# Fitting a minibinder to a YdhG-like domain

The starting design is a helical minibinder of 70 residues. It rests its fourth helix and the preceding loop against the strands and loops of a bacterial YdhG-like domain-containing protein.

Target sequence: MNIALFELDNSHDFDSEIEKWWDVKPRPLSALAKKWFQRIKRCAPDIKETIHDGFPAACIDTFPFAYVDCFKAHVNIGFYYGAFLTDPKKILIGTGKRMRHIKLTVNSKIEEELLENLIEESYEDLKNRLHKLSHANK

Starting design: DLEERYRRYRRQGDGVLDPELVERFDRLFERVKASSDALLASALEVYMRLAIEQDMFPDQYEERLEERLD

Co-folded model of the target and the binder:
């Protein structure tokens, strides 16, 4: 099923200072958020990073697919199209039509492989949607 | 006025937003109104517009506002 893709506007600044973002958030949660954001970026070399509405987001071109955010007691790892991902253990939460996330604390007992698989799928899902969009416009 | 601006966005959300989400926005609005903080009021309007127009981050914006209200 085709869905509208969320795209950052043409004036969006991809030269954001993400490293400052990690520094102003309280540890150890900022370190946890940075760990997972770096894992998101390791999906592929074409991934751009930016600050979207005050949190780090990972993008293919101007289209975000994943983000992290840091709160007082937890970190959110989120997926712009999380509702469409294969989540057999049902670890994703959220009330939107498309977006889902998971909450982590420093004591979270999540299987990291499950989250890594969701991260990889989220990248591939957006890549496929962009590929289909490119063929539809030929 | 804050309440008038909120009601305008609230009407735009009718039939678009999930009723549970609308109730959450109404509760957040009352807390923001009680705070008398114009910056929080402006942030709430932005979050509601994003939820209506882009289906973005309804849970996360609530969490962000709640941390600022504390």

Residues belong to the binder unless marked as the target's. In the loop, Met56 lies against target Phe6 and Met99. On helix 4, Glu63 forms a salt bridge with target Lys103, as does Arg64 with target Asp69.

All structures here are computer models, and the binding effects are predicted from them, not measured. Each round alters the reference, the best design so far, and its replacements are kept only if they improve on it.

## Round 1

What do Asp18Pro and Pro58Asp do?

Result: Predicted affinity rises, and this design becomes the reference. Pro58, in the loop, only grazes target Gly96. Asp58 hydrogen-bonds to target His101 and the backbone of target Thr95 and Gly96, and rests against target Met99. A carboxylate can accept hydrogen bonds that proline's ring cannot. Position 18 makes no lasting contact, although neither replacement is tested alone.

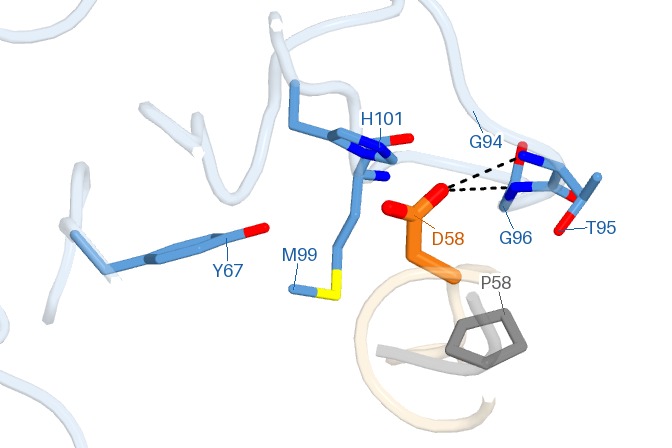
Pro58Asp near target Thr95, Gly96 and His101, with the old side chain gray, the new one orange and target residues blue. In every panel, a dashed line is a polar contact in that particular model; the discussion ignores those that don't recur across predictions.

## Round 2

How does the design fare with Gln54Leu, Phe57Trp and Gln60Gly?

Result: It is a better predicted binder, and all three carry forward. Leu54, on helix 3, adds nonpolar contact with target Ala4 while staying against target Phe6. Trp57 remains beside target Thr95 and Gly96. Gly60 gives up glutamine's hydrogen bonds to target Tyr67 and Asp69, but its backbone bonds to target Asn76, perhaps because helix 4 can sit closer.

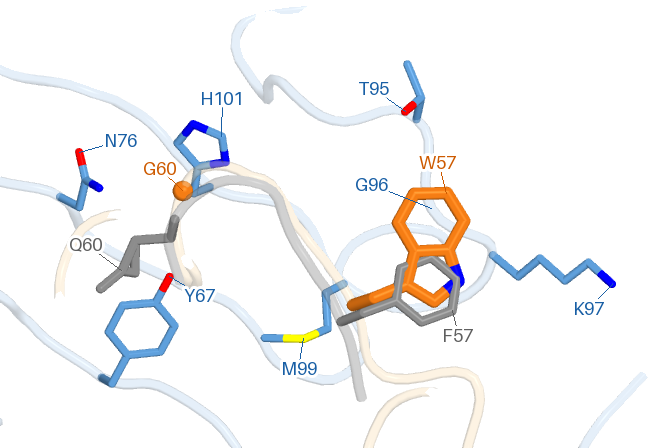
Gln60Gly and Phe57Trp with target Tyr67, Asn76, Thr95 and Gly96.

## Round 3

What follows from Val46Tyr and Met56Tyr?

Result: Predicted affinity falls sharply. The complex cannot be modelled reliably, so the new contacts are unknown. In the reference, Val46 on helix 3 hardly reaches the target, while Met56 nestles among target Tyr80, Tyr81, Arg98 and Met99, where a rigid ring may not fit.

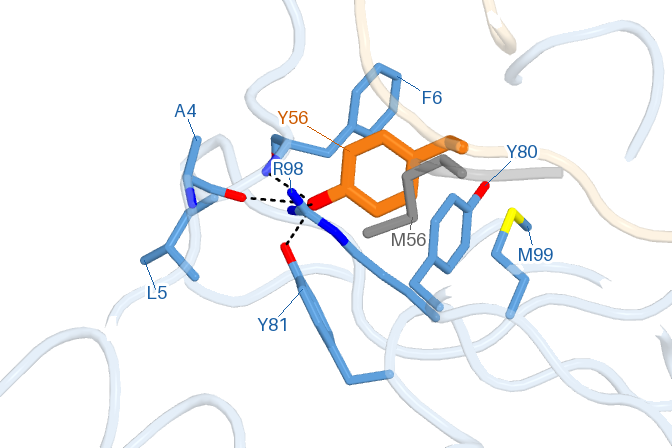
Met56Tyr with target Phe6, Tyr80, Tyr81 and Met99.

## Round 4

What is the effect of Leu50Phe and Asp55Pro?

Result: The predicted effect is strongly negative, and no dependable binding arrangement emerges. In the reference, Leu50 meets target Phe6, and Asp55 lies along target Lys97 and Arg98. Added bulk on helix 3 or a stiffer loop could be responsible.

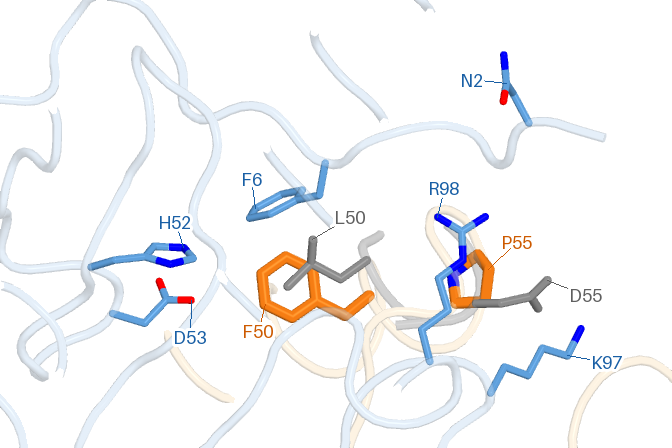
Asp55Pro and Leu50Phe with target Phe6, Lys97 and Arg98.

## Round 5

How do Glu3Val, Glu45Leu and Asp55Gly compare with the reference?

Result: They give a poorer predicted binder. Positions 3 and 45, on helices 1 and 3, have no stable target contact before or after. Gly55 loses most of aspartate's contact with target Lys97 and Arg98, and may also loosen the loop.

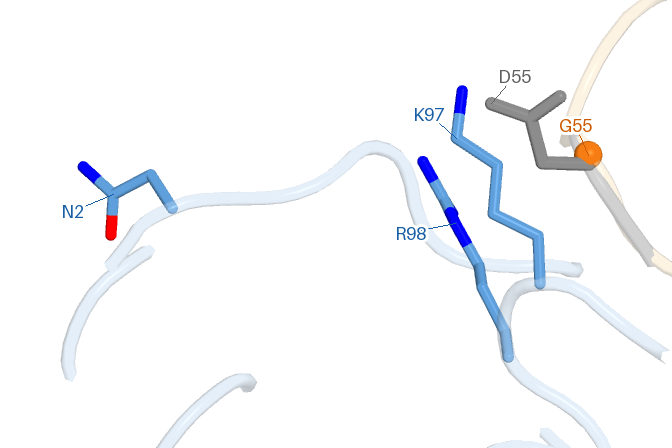
Asp55Gly with target Asn2, Lys97 and Arg98.

## Round 6

What happens with Leu50Met and Asp59Glu?

Result: Predicted affinity rises sharply, making this the reference. Leu50 reaches only target Phe6, whereas Met50 also reaches target Tyr80 and Met99. Its longer, flexible chain seems suited to this hydrophobic patch, and Met56 regains contact with target Phe6. On helix 4, Asp59 skims target His101 and Glu59 has no steady partner, though it may still contribute.

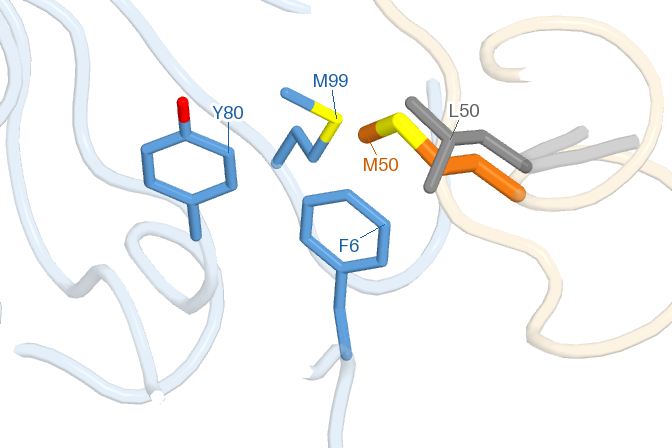
Leu50Met with target Phe6, Tyr80 and Met99.

## Round 7

What comes of Val46Ile, Met56Gln and Arg68His?

Result: The predicted effect is negative. Gln56 hydrogen-bonds to the backbone of target Tyr80 but loses target Phe6 and Tyr81, suggesting that an amide suits these rings less than methionine does. Ile46 also leaves target Phe6, and His68 on helix 4 lacks arginine's bond to the backbone of target Asp53.

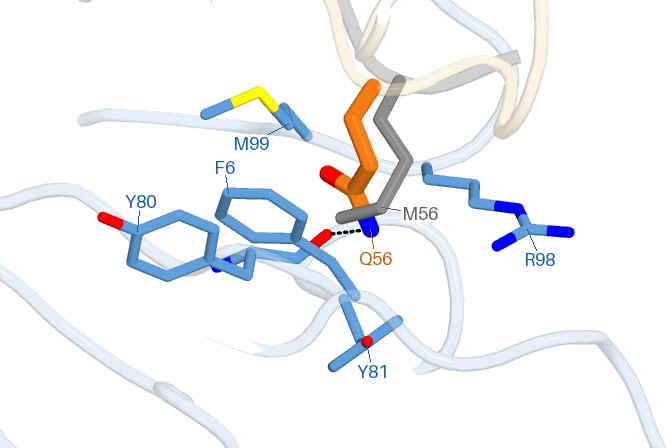
Met56Gln with target Phe6, Tyr80 and Tyr81.

## Round 8

How does the design respond to Asp58Lys and Arg68Gln?

Result: It becomes a far poorer predicted binder, whose placement on the target is uncertain. Lysine reverses the charge of the side chain that bonds to target His101, beside target Arg100, which is plausibly unfavorable. Removing Arg68, a partner of target Asp53, may also matter.

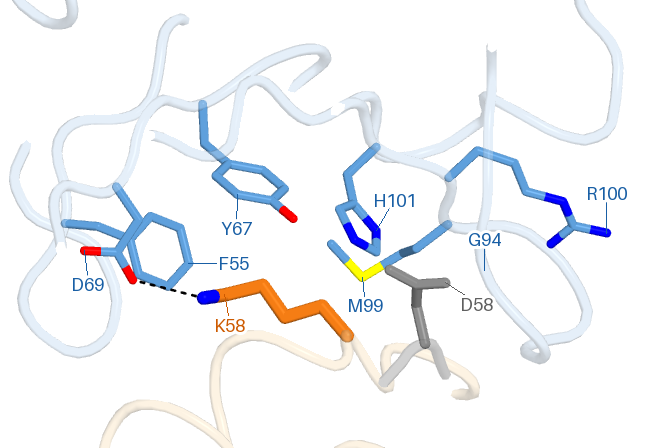
Asp58Lys with target Met99, Arg100 and His101.

## Round 9

What do Asp55Glu, Met56Gln and Gly60Ser change?

Result: Predicted affinity falls steeply. Glu55 gains salt bridges to target Lys97 and Arg98, and Ser60 hydrogen-bonds to target Tyr67 and Asn76. However, Gln56 loses target Tyr81, and Met50 loses target Tyr80. The added polar contacts apparently cannot make up for disturbed packing.

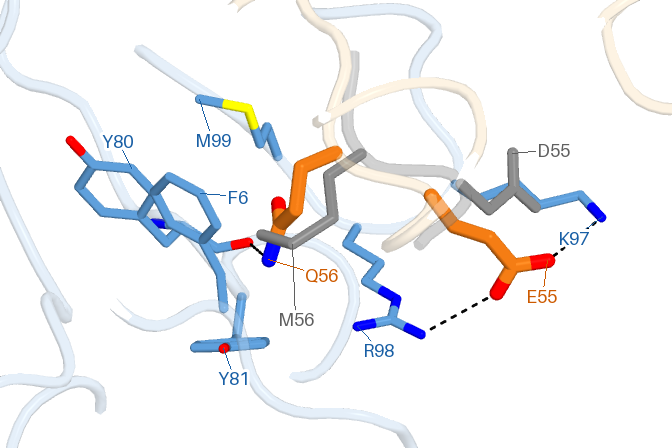
Met56Gln and Asp55Glu with target Tyr80, Tyr81, Lys97 and Arg98.

## Round 10

What about Met56Leu with Tyr61Ser?

Result: The pair has a large negative predicted effect. Tyr61, on helix 4, hydrogen-bonds to target His52 and Asp53 and lies against target Tyr67, Tyr80 and Met99. Little Ser61 merely brushes target Met99. Leu56 also loses target Tyr80, so the patch is probably left underfilled.

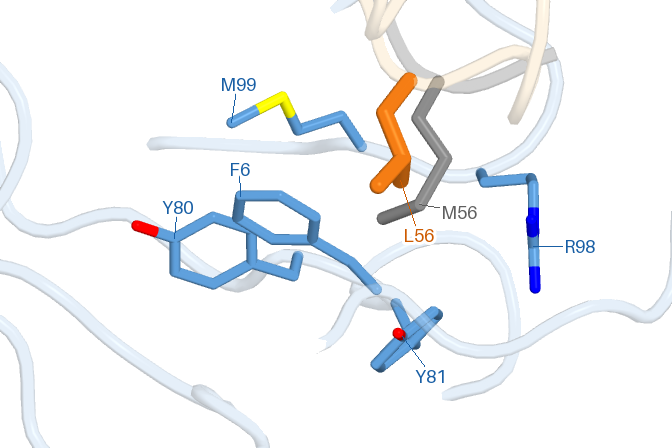
Met56Leu with target Phe6, Tyr80, Tyr81 and Met99.

## Round 11

Where do Val46Ile and Gly60Ile lead?

Result: This is a much poorer predicted binder. Ile60 touches target Tyr67, Phe71 and Asn76 but lacks glycine's backbone bond to the last of these. Its bulk may hold helix 4 away. Ile46 again loses valine's contact with target Phe6.

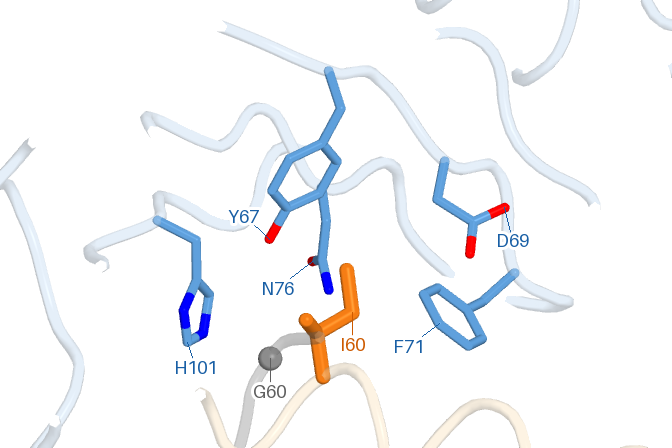
Gly60Ile with target Tyr67, Phe71 and Asn76.

## Round 12

How do Met50Tyr and Arg68Met perform?

Result: There is a large fall in predicted affinity. Tyr50 keeps target Phe6 but trades target Tyr80 and Met99 for target His52, as though its ring cannot follow methionine's path. The nonpolar Met68 side chain cannot supply arginine's hydrogen bond to target Asp53.

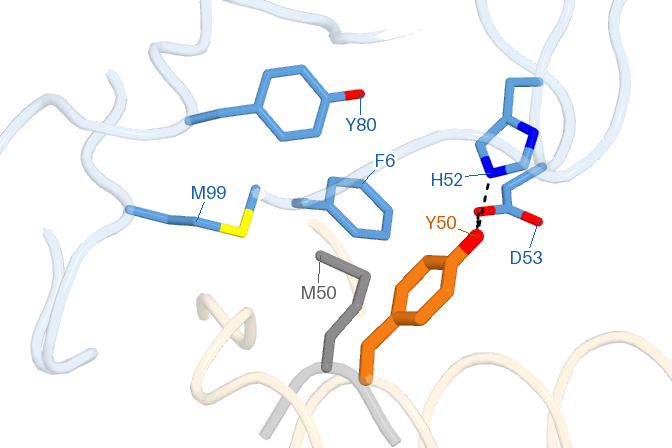
Met50Tyr with target Phe6, His52, Tyr80 and Met99.

## Round 13

What is the outcome of Asp58Asn and Glu63Asp?

Result: The predicted effect is heavily negative, with no trustworthy model of the complex to explain it. Asparagine removes the charge beside target His101. Asp63 may be too short to reach glutamate's partners, target His74, Asn76 and Lys103.

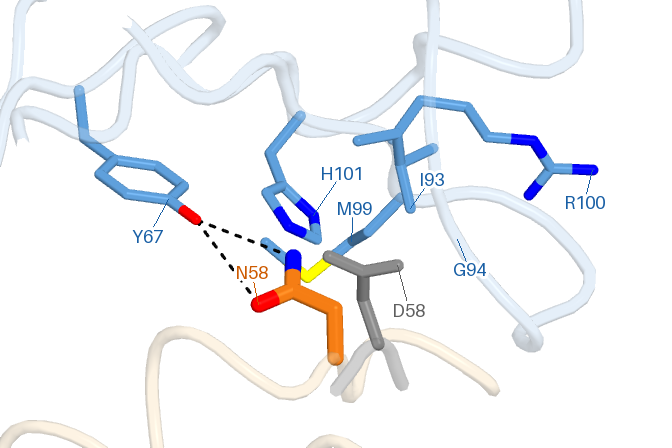
Asp58Asn with target Met99, Arg100 and His101.

## Round 14

What happens when Leu54Ile accompanies Arg64Lys?

Result: Predicted affinity falls a long way. Arg64 forms salt bridges with target Asp53 and Asp69 and bonds to the backbone of target His52. Lys64 only rests against target Asp53 and Phe55, suggesting that arginine's broad tip matters beyond its charge. Ile54 also loses target Ala4.

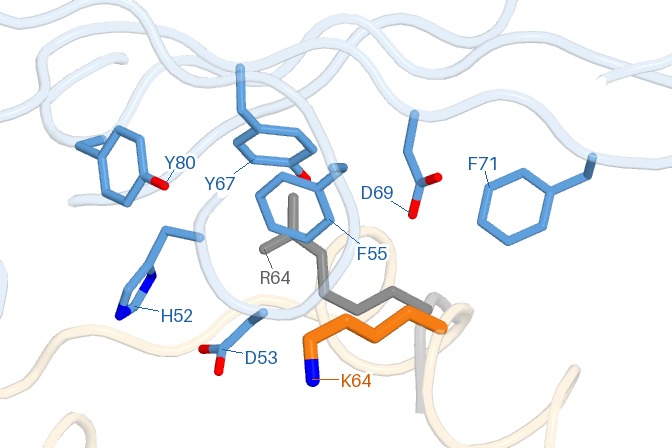
Arg64Lys with target His52, Asp53, Phe55 and Asp69.

## Round 15

What do Leu54Lys, Asp55Pro and Glu67Val do together?

Result: They make a far poorer predicted binder. Lys54 loses target Ala4, and position 55 shifts from target Lys97 to target Arg98. On helix 4, uncharged Val67 stays against target Phe71 but forfeits the salt bridge to target Arg27.

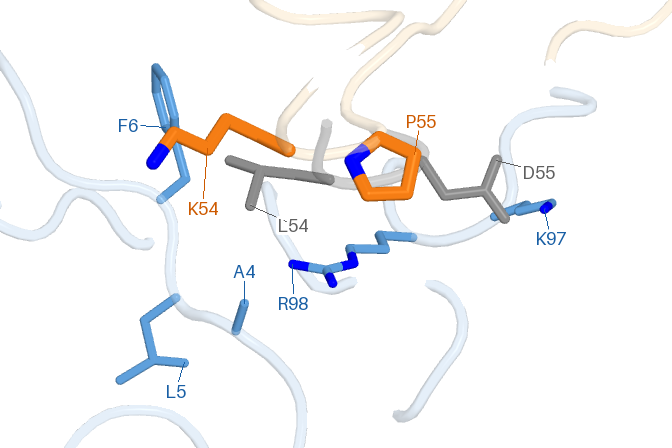
Leu54Lys and Asp55Pro with target Ala4, Phe6, Lys97 and Arg98.

## Round 16

How do Leu54Asp, Glu67Gln and Arg68Ser affect the design?

Result: Predicted affinity falls. Asp54 loses target Ala4, Gln67 cannot form the salt bridge to target Arg27, and Ser68 no longer holds target Asp53. Any of these losses could contribute.

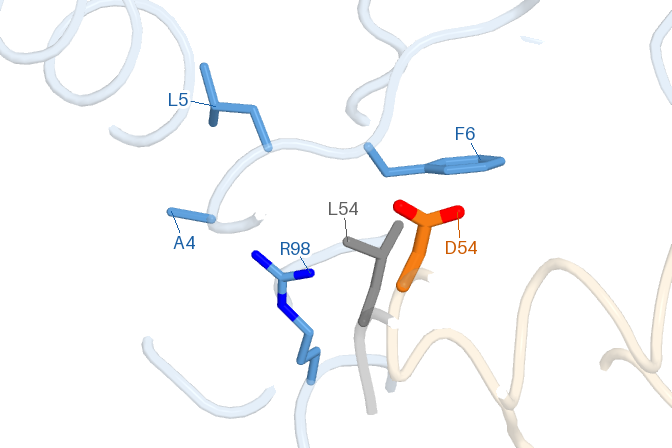
Leu54Asp with target Ala4, Phe6 and Arg98.

## Which design comes out best?

The design from round 6 is best overall, and a far better predicted binder than the start. It carries Asp18Pro, Leu50Met, Gln54Leu, Phe57Trp, Pro58Asp, Asp59Glu and Gln60Gly, and its interface is modelled with confidence.

Final design: DLEERYRRYRRQGDGVLPPELVERFDRLFERVKASSDALLASALEVYMRMAIELDMWDEGYEERLEERLD

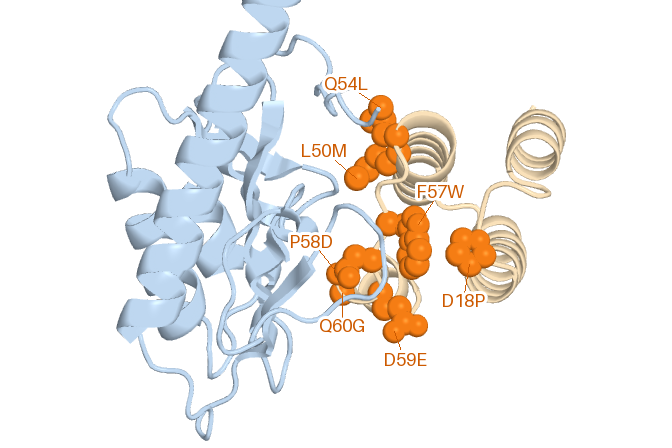
The final complex, with the target pale blue, the binder pale orange and side chains that differ from the start as orange spheres.

## What does this target want from a binder?

Because the replacements come in groups, preferences at single positions are inferences. The predictions favor covering the target's Ala4, Phe6, Tyr80, Tyr81 and Met99 with nonpolar side chains: flexible methionines at 50 and 56, leucine at 54, and the ring of Tyr61. At 60 they favor glycine, which leaves room beside the target's strands.

Around this core, they favor charged groups of the appropriate reach: Asp58 for target His101, Glu63 for target Lys103, Glu67 for target Arg27, Arg64 for target Asp53 and Asp69, and Arg68 for the backbone of target Asp53.

They disfavor aromatic rings at 50 or 56, glutamine at 56, charge at 54, proline or glycine at 55, and bulk at 60. Even conservative replacements at 58, 63 and 64 appear in far poorer predicted binders, and extra polar contacts are not expected to repay a loss of hydrophobic packing.